# Antibody substitutions against a UPF0033 domain-containing protein

The target is a small UPF0033 domain-containing protein from Hyphomicrobiales, or possibly a single domain of it. The binding site is a largely helical surface, bordered by loops and a strand, where hydrophobic side chains lie among charged ones.

Target sequence: MASDPDIVDARGQKCPLPVLRMEKRLEALAPGARLVVLATDPIAKVDIPLHCRQNGHAVTFAQEAGVLRFEIVKNAG

The binder is an antibody Fv, with heavy and light chains each numbered sequentially.

Starting design: VH: EVQLVQSGAEVKKPGSSVKVSCKASGGTSSFNIYSWVRQAPGQGLEWMGAILVIKGKANYAQKFQGRVTITADESTSTAYMELSSLRSEDTAVYYCARNDDSGLSFLYWGQGTLVTVSS VL: NFMLTQPHSVSESPGKTVTISCTRSSGDIAIFGAQWYQQRPGSAPTTVIYEGSNRPSGVPDRFSGSIDSSSNSASLTISGLKTEDEADYYCQSFETSYIEWIFGGGTKLTVL

Folding the sequences together gives this model.
Amino acid sequence: MASDPDIVDARGQKCPLPVLRMEKRLEALAPGARLVVLATDPIAKVDIPLHCRQNGHAVTFAQEAGVLRFEIVKNAG
Amino acid sequence: EVQLVQSGAEVKKPGSSVKVSCKASGGTSSFNIYSWVRQAPGQGLEWMGAILVIKGKANYAQKFQGRVTITADESTSTAYMELSSLRSEDTAVYYCARNDDSGLSFLYWGQGTLVTVSS
Amino acid sequence: NFMLTQPHSVSESPGKTVTISCTRSSGDIAIFGAQWYQQRPGSAPTTVIYEGSNRPSGVPDRFSGSIDSSSNSASLTISGLKTEDEADYYCQSFETSYIEWIFGGGTKLTVL
């Protein structure tokens, strides 16, 4: 059966909290694992992708109804 | 309201480096991004890179990767841009800019610093 | 990377309205935003529109910005044109994949 995505719900939290919580969760995941981060702070559009690029993680995002949904693939290492 | 004041004009020889400063005053945001944008004579605006001050992390346009270094000193509220291995095509006005709270736009601009690269 | 395409120049008479377009080649401009900067000759740029339609303090309400998702474009509209509006205008949008702030080529506005 397909597993549910791992999710960090950081809606209502201001940067840098979404990135810090994302980092904490990623530390516990295997390389290549998928993580979803939900955010509402507009600066997350820069903060999360910048962190991902600097650490080699893949990231895409979409926005709906004021919520940013980031889909992250952890760097193989 | 943020004011950005840049260091003065410089004349440099090819192959040398230049370091431009940008001192900020005012403002209340705790999450600051500073960008550097250049404009060659008669040309458009070209983003070079940015620093996310609270994290001390910089990111650079692919074109400048390896030649540009952007830093900040939070104790003096000053950002710096250093461009190495200068060429005549690096002659330009260099602007610092502070991004808005979303980080997507350049809300405040420095006055610009003319850097002339000539033999 | 994406490109932002602007007309090279536009002109219009004082008191009239002009619209400057900015088309983003890929990625949803509504998500990544569109910003507009005015630059008079010999001066630093100043921000006239950010995040699609917001005006910084001190920018007259005759400057307005809009987004058209169907054409993936932004527009700067200046009504009641004044001679002091004669300047170069740049649009700008954000690139997530490489974390870059990308400018359009600029539009020279002439007020006749």

All structures and binding effects here come from computation rather than experiment. Each step compares one substitution with the parent sequence, the best design so far, and only improvements are carried forward.

## Step 1: light isoleucine 99 to phenylalanine

Light Ile99, in CDR-L3, rests against target Pro49, Leu50 and Arg53. With phenylalanine there, the design is predicted to bind far worse. It cannot be placed reliably on the target, so its contacts are unknown, but a rigid ring may not fit where the branched chain does.

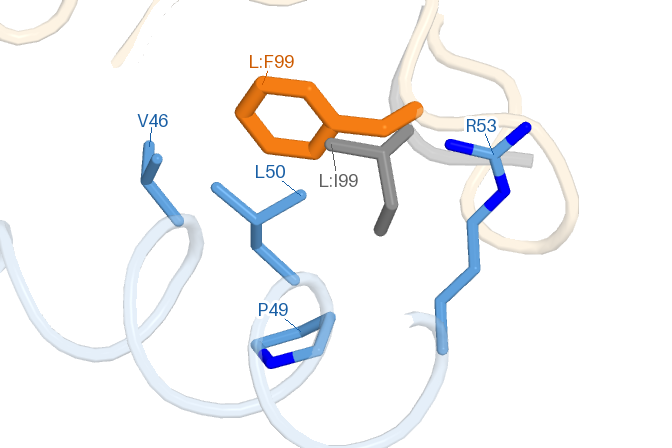
Light isoleucine 99 (gray) to phenylalanine (orange), with target Val46, Pro49, Leu50 and Arg53 in blue. Only one of the repeated predictions is pictured each time, with dashes for its possible hydrogen bonds; the text goes by what most predictions agree on, which may be fewer bonds.

## Step 2: heavy phenylalanine 31 to lysine

Heavy Phe31, in CDR-H1, touches target Cys15 and Ile43. Substituting lysine leaves predicted binding about the same. Lysine keeps the Ile43 contact and forms a salt bridge with target Asp41. Meanwhile, heavy Lys55 switches its salt bridge from target Asp47 to Glu23, and heavy Ile33 loses target Val46. The gains and losses may cancel.

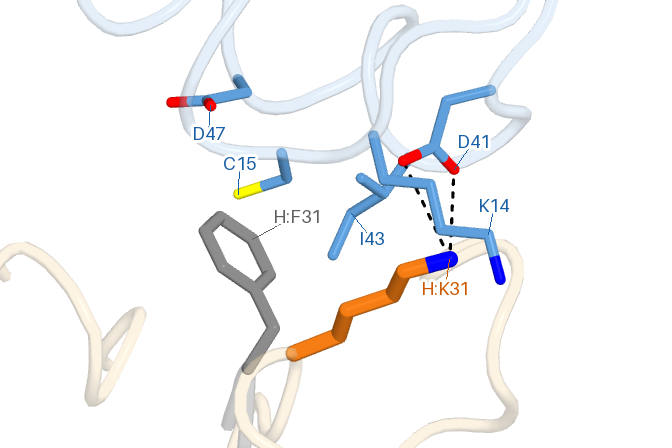
Heavy phenylalanine 31 to lysine, near target Cys15, Asp41 and Ile43.

## Step 3: light phenylalanine 94 to tryptophan

Light Phe94, in CDR-L3, lies against target Val46. The tryptophan variant is a poorer predicted binder. Its position on the target is uncertain, though the larger double ring plausibly crowds this spot.

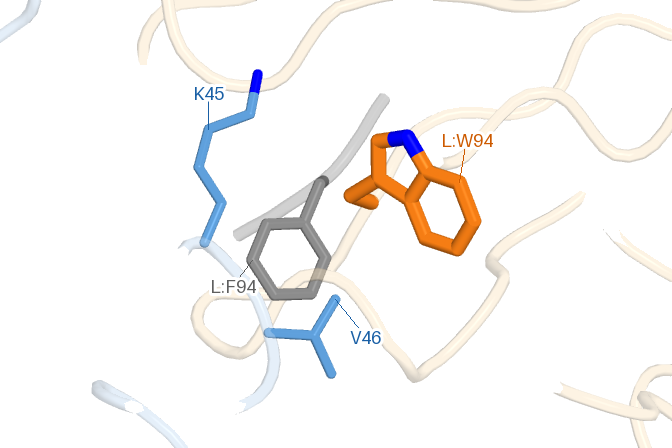
Light phenylalanine 94 to tryptophan, beside target Lys45 and Val46.

## Step 4: light phenylalanine 32 to tryptophan

Light Phe32, in CDR-L1, meets target Phe61. With tryptophan, the design is predicted to bind about as well. The new ring keeps Phe61 and reaches target Lys45, but heavy Leu104 loses Lys45 and light Thr96 loses target Pro49. The extra bulk seems merely to redistribute the packing.

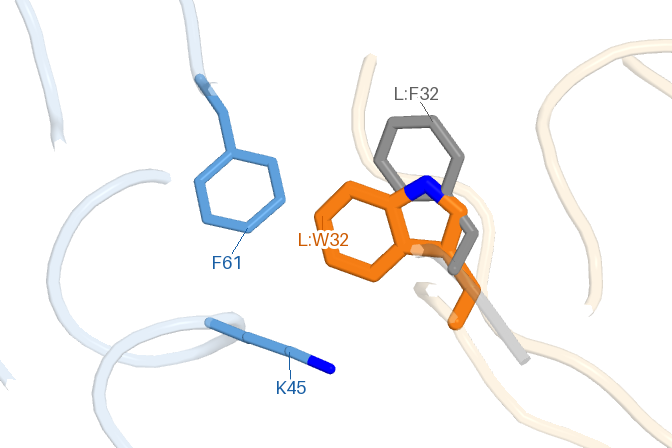
Light phenylalanine 32 to tryptophan, with target Lys45 and Phe61.

## Step 5: heavy leucine 104 to phenylalanine

Heavy Leu104, in CDR-H3, leans on target Lys45. Phenylalanine here makes a poorer predicted binder. No dependable bound arrangement emerges, so a mismatch between the flat ring and the available space is only a possibility.

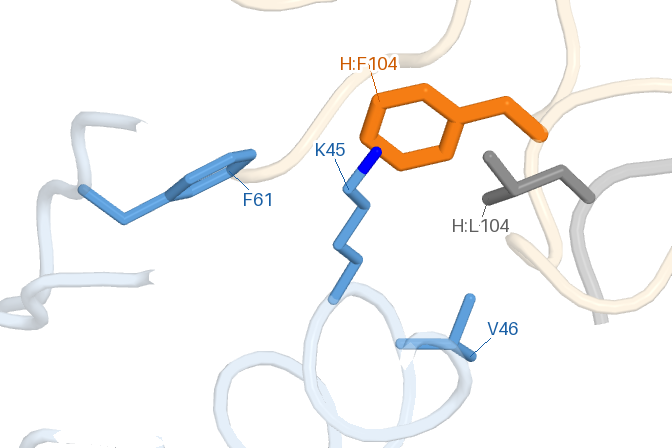
Heavy leucine 104 to phenylalanine, near target Lys45, Val46 and Phe61.

## Step 6: heavy lysine 55 to arginine

Heavy Lys55, in CDR-H2, forms a salt bridge with target Asp47. The arginine variant is predicted to bind better and becomes the parent sequence. Arginine makes the same salt bridge, so the contacts alone do not explain the gain. Its guanidinium group can donate several hydrogen bonds and may meet the carboxylate with better geometry.

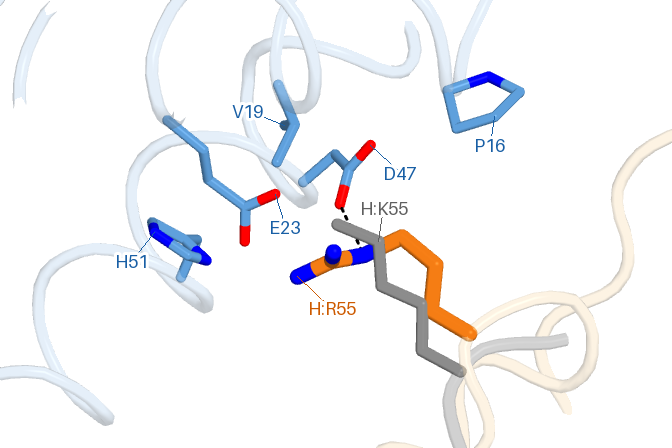
Heavy lysine 55 to arginine, among target Pro16, Val19, Glu23, Asp47 and His51.

## Step 7: light isoleucine 99 to aspartate

Light Ile99 now contacts target Pro49 and Leu50. Replacing it with aspartate gives a far poorer predicted binder. The bound structure is unresolved, but burying a charge against these nonpolar residues would probably be costly. Together with step 1, this suggests that both shape and hydrophobicity matter here.

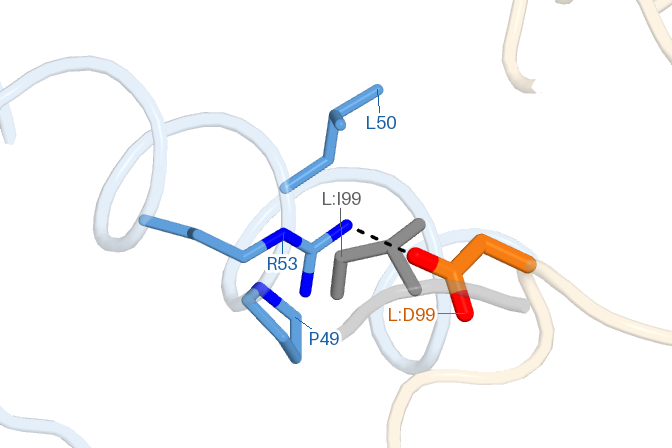
Light isoleucine 99 to aspartate, beside target Pro49, Leu50 and Arg53.

## Step 8: heavy phenylalanine 31 to serine

Heavy Phe31 still sits against target Cys15 and Ile43. With serine, the design is a better predicted binder, and the substitution joins the parent sequence. Serine makes no consistent target contact, while heavy Arg55 gains one with target Pro16. Removing the ring may let the neighboring loop settle more favorably, a benefit the long lysine of step 2 might not offer.

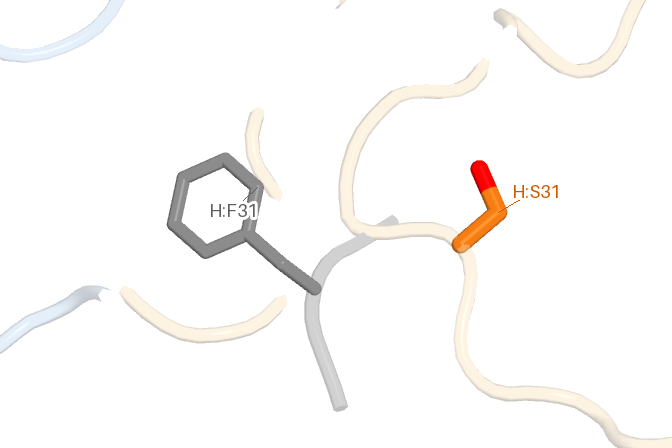
Heavy phenylalanine 31 to serine, with the old binder overlaid on the new pose and no target residue close enough to draw.

## Step 9: heavy asparagine 32 to leucine

Heavy Asn32, in CDR-H1, has no lasting contact with the target. Changing it to leucine makes little difference to predicted binding. Leucine does reach target Ile43, but that added contact apparently brings no net benefit.

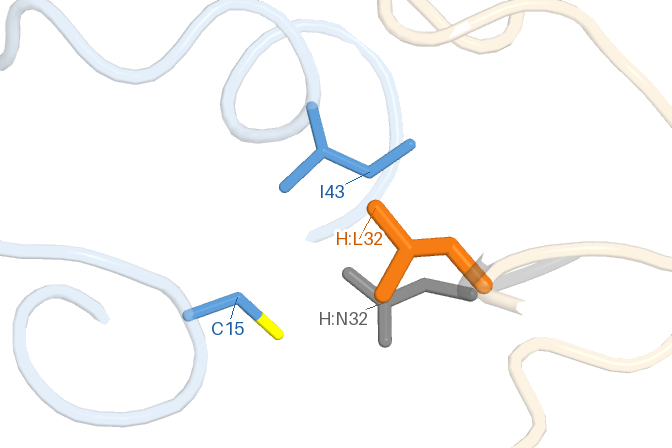
Heavy asparagine 32 to leucine, near target Cys15 and Ile43.

## Step 10: heavy leucine 104 to glutamine

Heavy Leu104, still against target Lys45, is replaced by glutamine. This variant is predicted to bind worse. Glutamine only grazes Lys45, and heavy Arg55 loses target Pro16. Lysine has a long hydrocarbon stem beneath its charged tip, and leucine probably suits that stem better than a polar amide does.

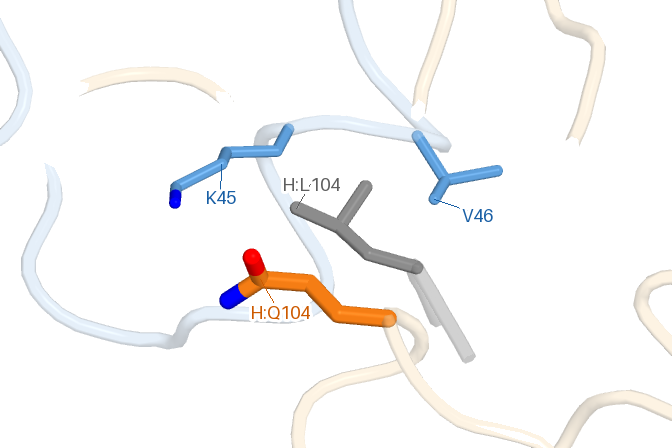
Heavy leucine 104 to glutamine, with target Lys45 and Val46.

## Step 11: heavy aspartate 101 to glycine

Heavy Asp101, in CDR-H3, only brushes target Pro42 and Ile43. Glycine yields a better predicted binder, which becomes the parent sequence.

Glycine itself hardly reaches Ile43, but its surroundings shift. Heavy Ser31 and Leu52 now meet target Ile43, and heavy Lys57 meets target Leu50. In exchange, heavy Ile33 leaves target Ile43 and Val46, and heavy Arg55 leaves target Pro16. Removing a charged side chain beside a nonpolar patch, or freeing the backbone, may help the heavy loops seat themselves.

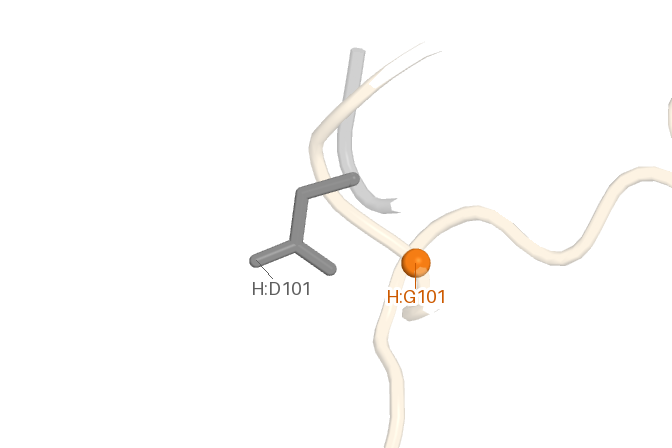
Heavy aspartate 101 to glycine, with the old binder overlaid on the new pose and no target residue near enough to show.

## Step 12: light tyrosine 98 to tryptophan

Light Tyr98, in CDR-L3, now makes a backbone hydrogen bond with target Arg53. The tryptophan variant is predicted to bind much like the parent sequence. The bond persists, probably because it depends little on which ring is present.

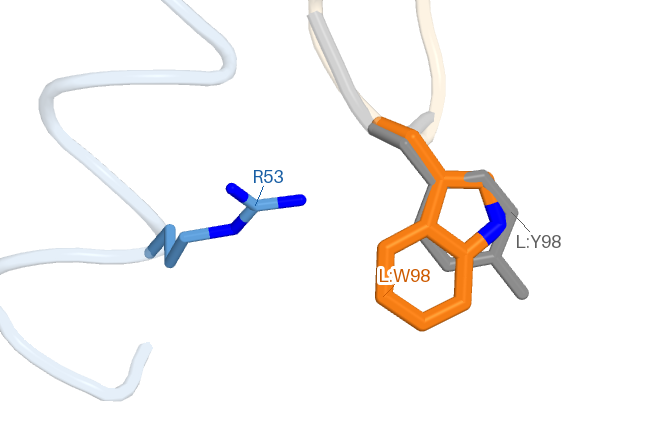
Light tyrosine 98 to tryptophan, beside target Arg53.

## Step 13: heavy leucine 104 to glutamate

In the current parent sequence, heavy Leu104 nestles among target Pro42, Ile43, Lys45 and Val46. With glutamate, the design is predicted to bind far worse.

Glutamate stays against Lys45 and forms a salt bridge with it, but gives up the nonpolar neighbors. Heavy Ser31 loses target Ile43, and heavy Lys57 and Asn59 lose their hydrogen bonds to target Gln54 and Arg53, respectively. Heavy Ile33 regains target Ile43 and Val46, and heavy Ala58 adds a backbone hydrogen bond to target Gln54. These gains likely cannot repay the lost packing and the cost of stripping water from a carboxylate.

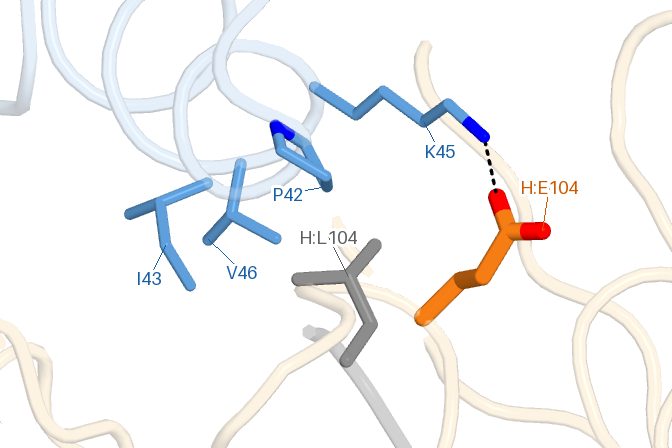
Heavy leucine 104 to glutamate, among target Pro42, Ile43, Lys45 and Val46.

## Step 14: heavy asparagine 59 to valine

Heavy Asn59, in CDR-H2, touches target Leu50 and hydrogen-bonds to target Arg53. Predicted binding is essentially unchanged with valine. It only skims both residues, while heavy Ile54 picks up target Pro16. Either the asparagine contributes little or the new contact compensates.

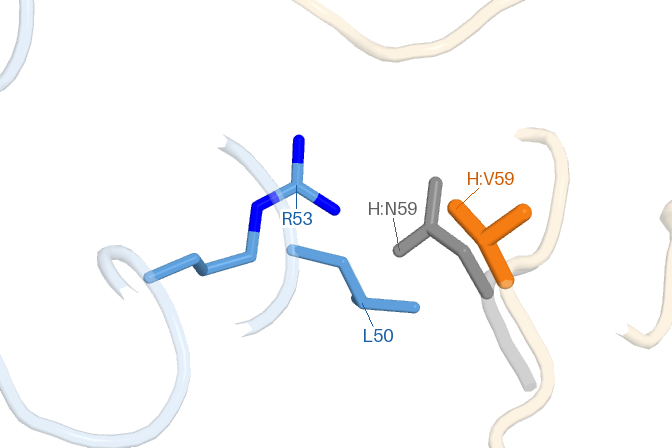
Heavy asparagine 59 to valine, with target Leu50 and Arg53.

## Step 15: heavy glycine 101 to tryptophan

Heavy Gly101 has only glancing contact with target Ile43. Tryptophan in its place makes a poorer predicted binder. The ring rests on target Pro42 and heavy Ile33 regains target Val46, but heavy Ser31 and Leu52 lose Ile43, and light Ile31 loses its backbone hydrogen bond to target Lys45. As with aspartate, a side chain here seems to hinder the fit that glycine allows.

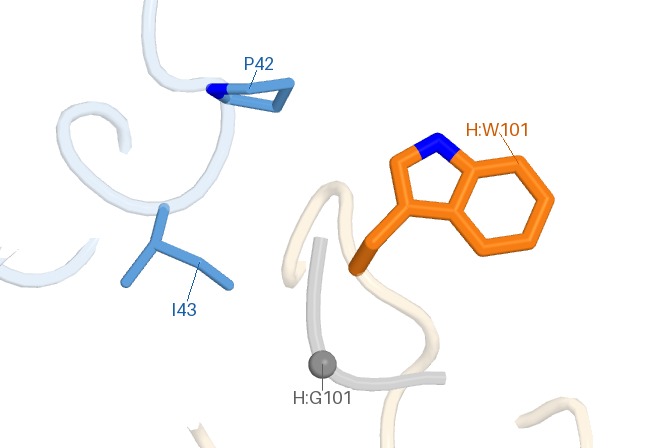
Heavy glycine 101 to tryptophan, near target Pro42 and Ile43, with the old binder overlaid on the new pose.

## Step 16: heavy serine 31 to isoleucine

Heavy Ser31 lies against target Ile43. The isoleucine variant is predicted to bind worse. It contacts target Cys15 and Ile43, as phenylalanine does, and heavy Ile54 gains target Pro16. However, heavy Leu52 loses Ile43 and light Thr96 loses target Pro49. Larger side chains here appear to gain local contacts at the expense of the wider fit.

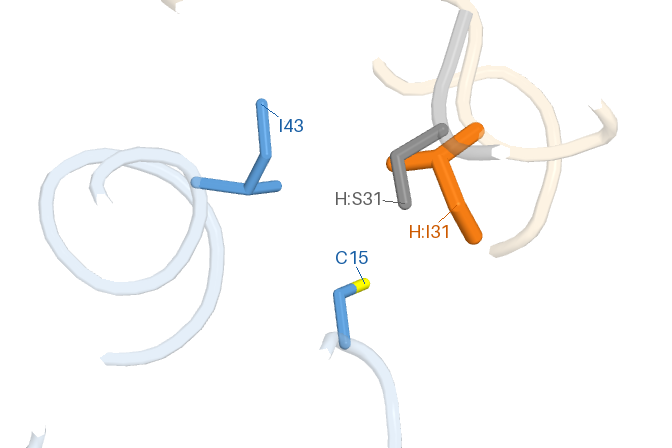
Heavy serine 31 to isoleucine, beside target Cys15 and Ile43.

## The final design

The best design comes from step 11 and is predicted to bind far better than the start, with a confidently modelled interface. It carries three heavy-chain substitutions: lysine 55 to arginine, phenylalanine 31 to serine, and aspartate 101 to glycine.

Final design: VH: EVQLVQSGAEVKKPGSSVKVSCKASGGTSSSNIYSWVRQAPGQGLEWMGAILVIRGKANYAQKFQGRVTITADESTSTAYMELSSLRSEDTAVYYCARNDGSGLSFLYWGQGTLVTVSS VL: NFMLTQPHSVSESPGKTVTISCTRSSGDIAIFGAQWYQQRPGSAPTTVIYEGSNRPSGVPDRFSGSIDSSSNSASLTISGLKTEDEADYYCQSFETSYIEWIFGGGTKLTVL

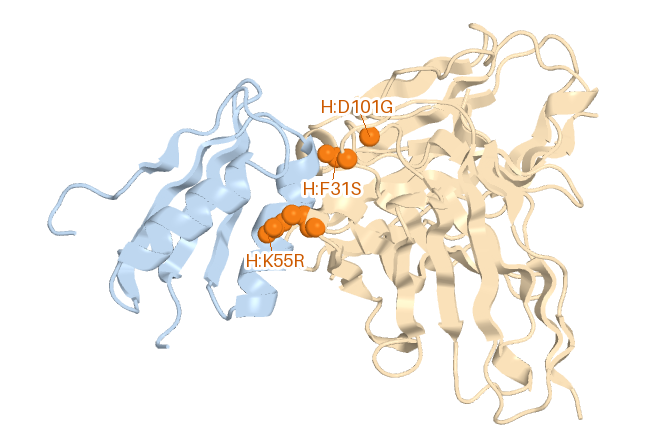
The final complex, with the target pale blue, the binder pale orange and side chains that differ from the start as orange spheres.

## What this target wants from a binder

The predictions favor closely fitted hydrophobic side chains along the target helix from Pro42 to Leu50. Heavy Leu104 and light Ile99 appear central, since every aromatic, polar or charged replacement tried is predicted to bind worse. Light position 94 favors phenylalanine over tryptophan, whereas light positions 32 and 98 tolerate the larger ring without gain. Light Trp101 adds packing at target Val46, and light Ile31, Phe32 and Thr96 cover target Phe61.

Beside this core, the models favor arginine at heavy 55, which in the final design forms salt bridges with target Glu23 and Asp47, while heavy Lys57 hydrogen-bonds to target His51 and Gln54. They also favor small residues at heavy 31 and 101, where serine and glycine do best among those tried. They argue against hydrophobic bulk at those two positions, and against acidic residues at heavy 104 or light 99, even when a salt bridge is available.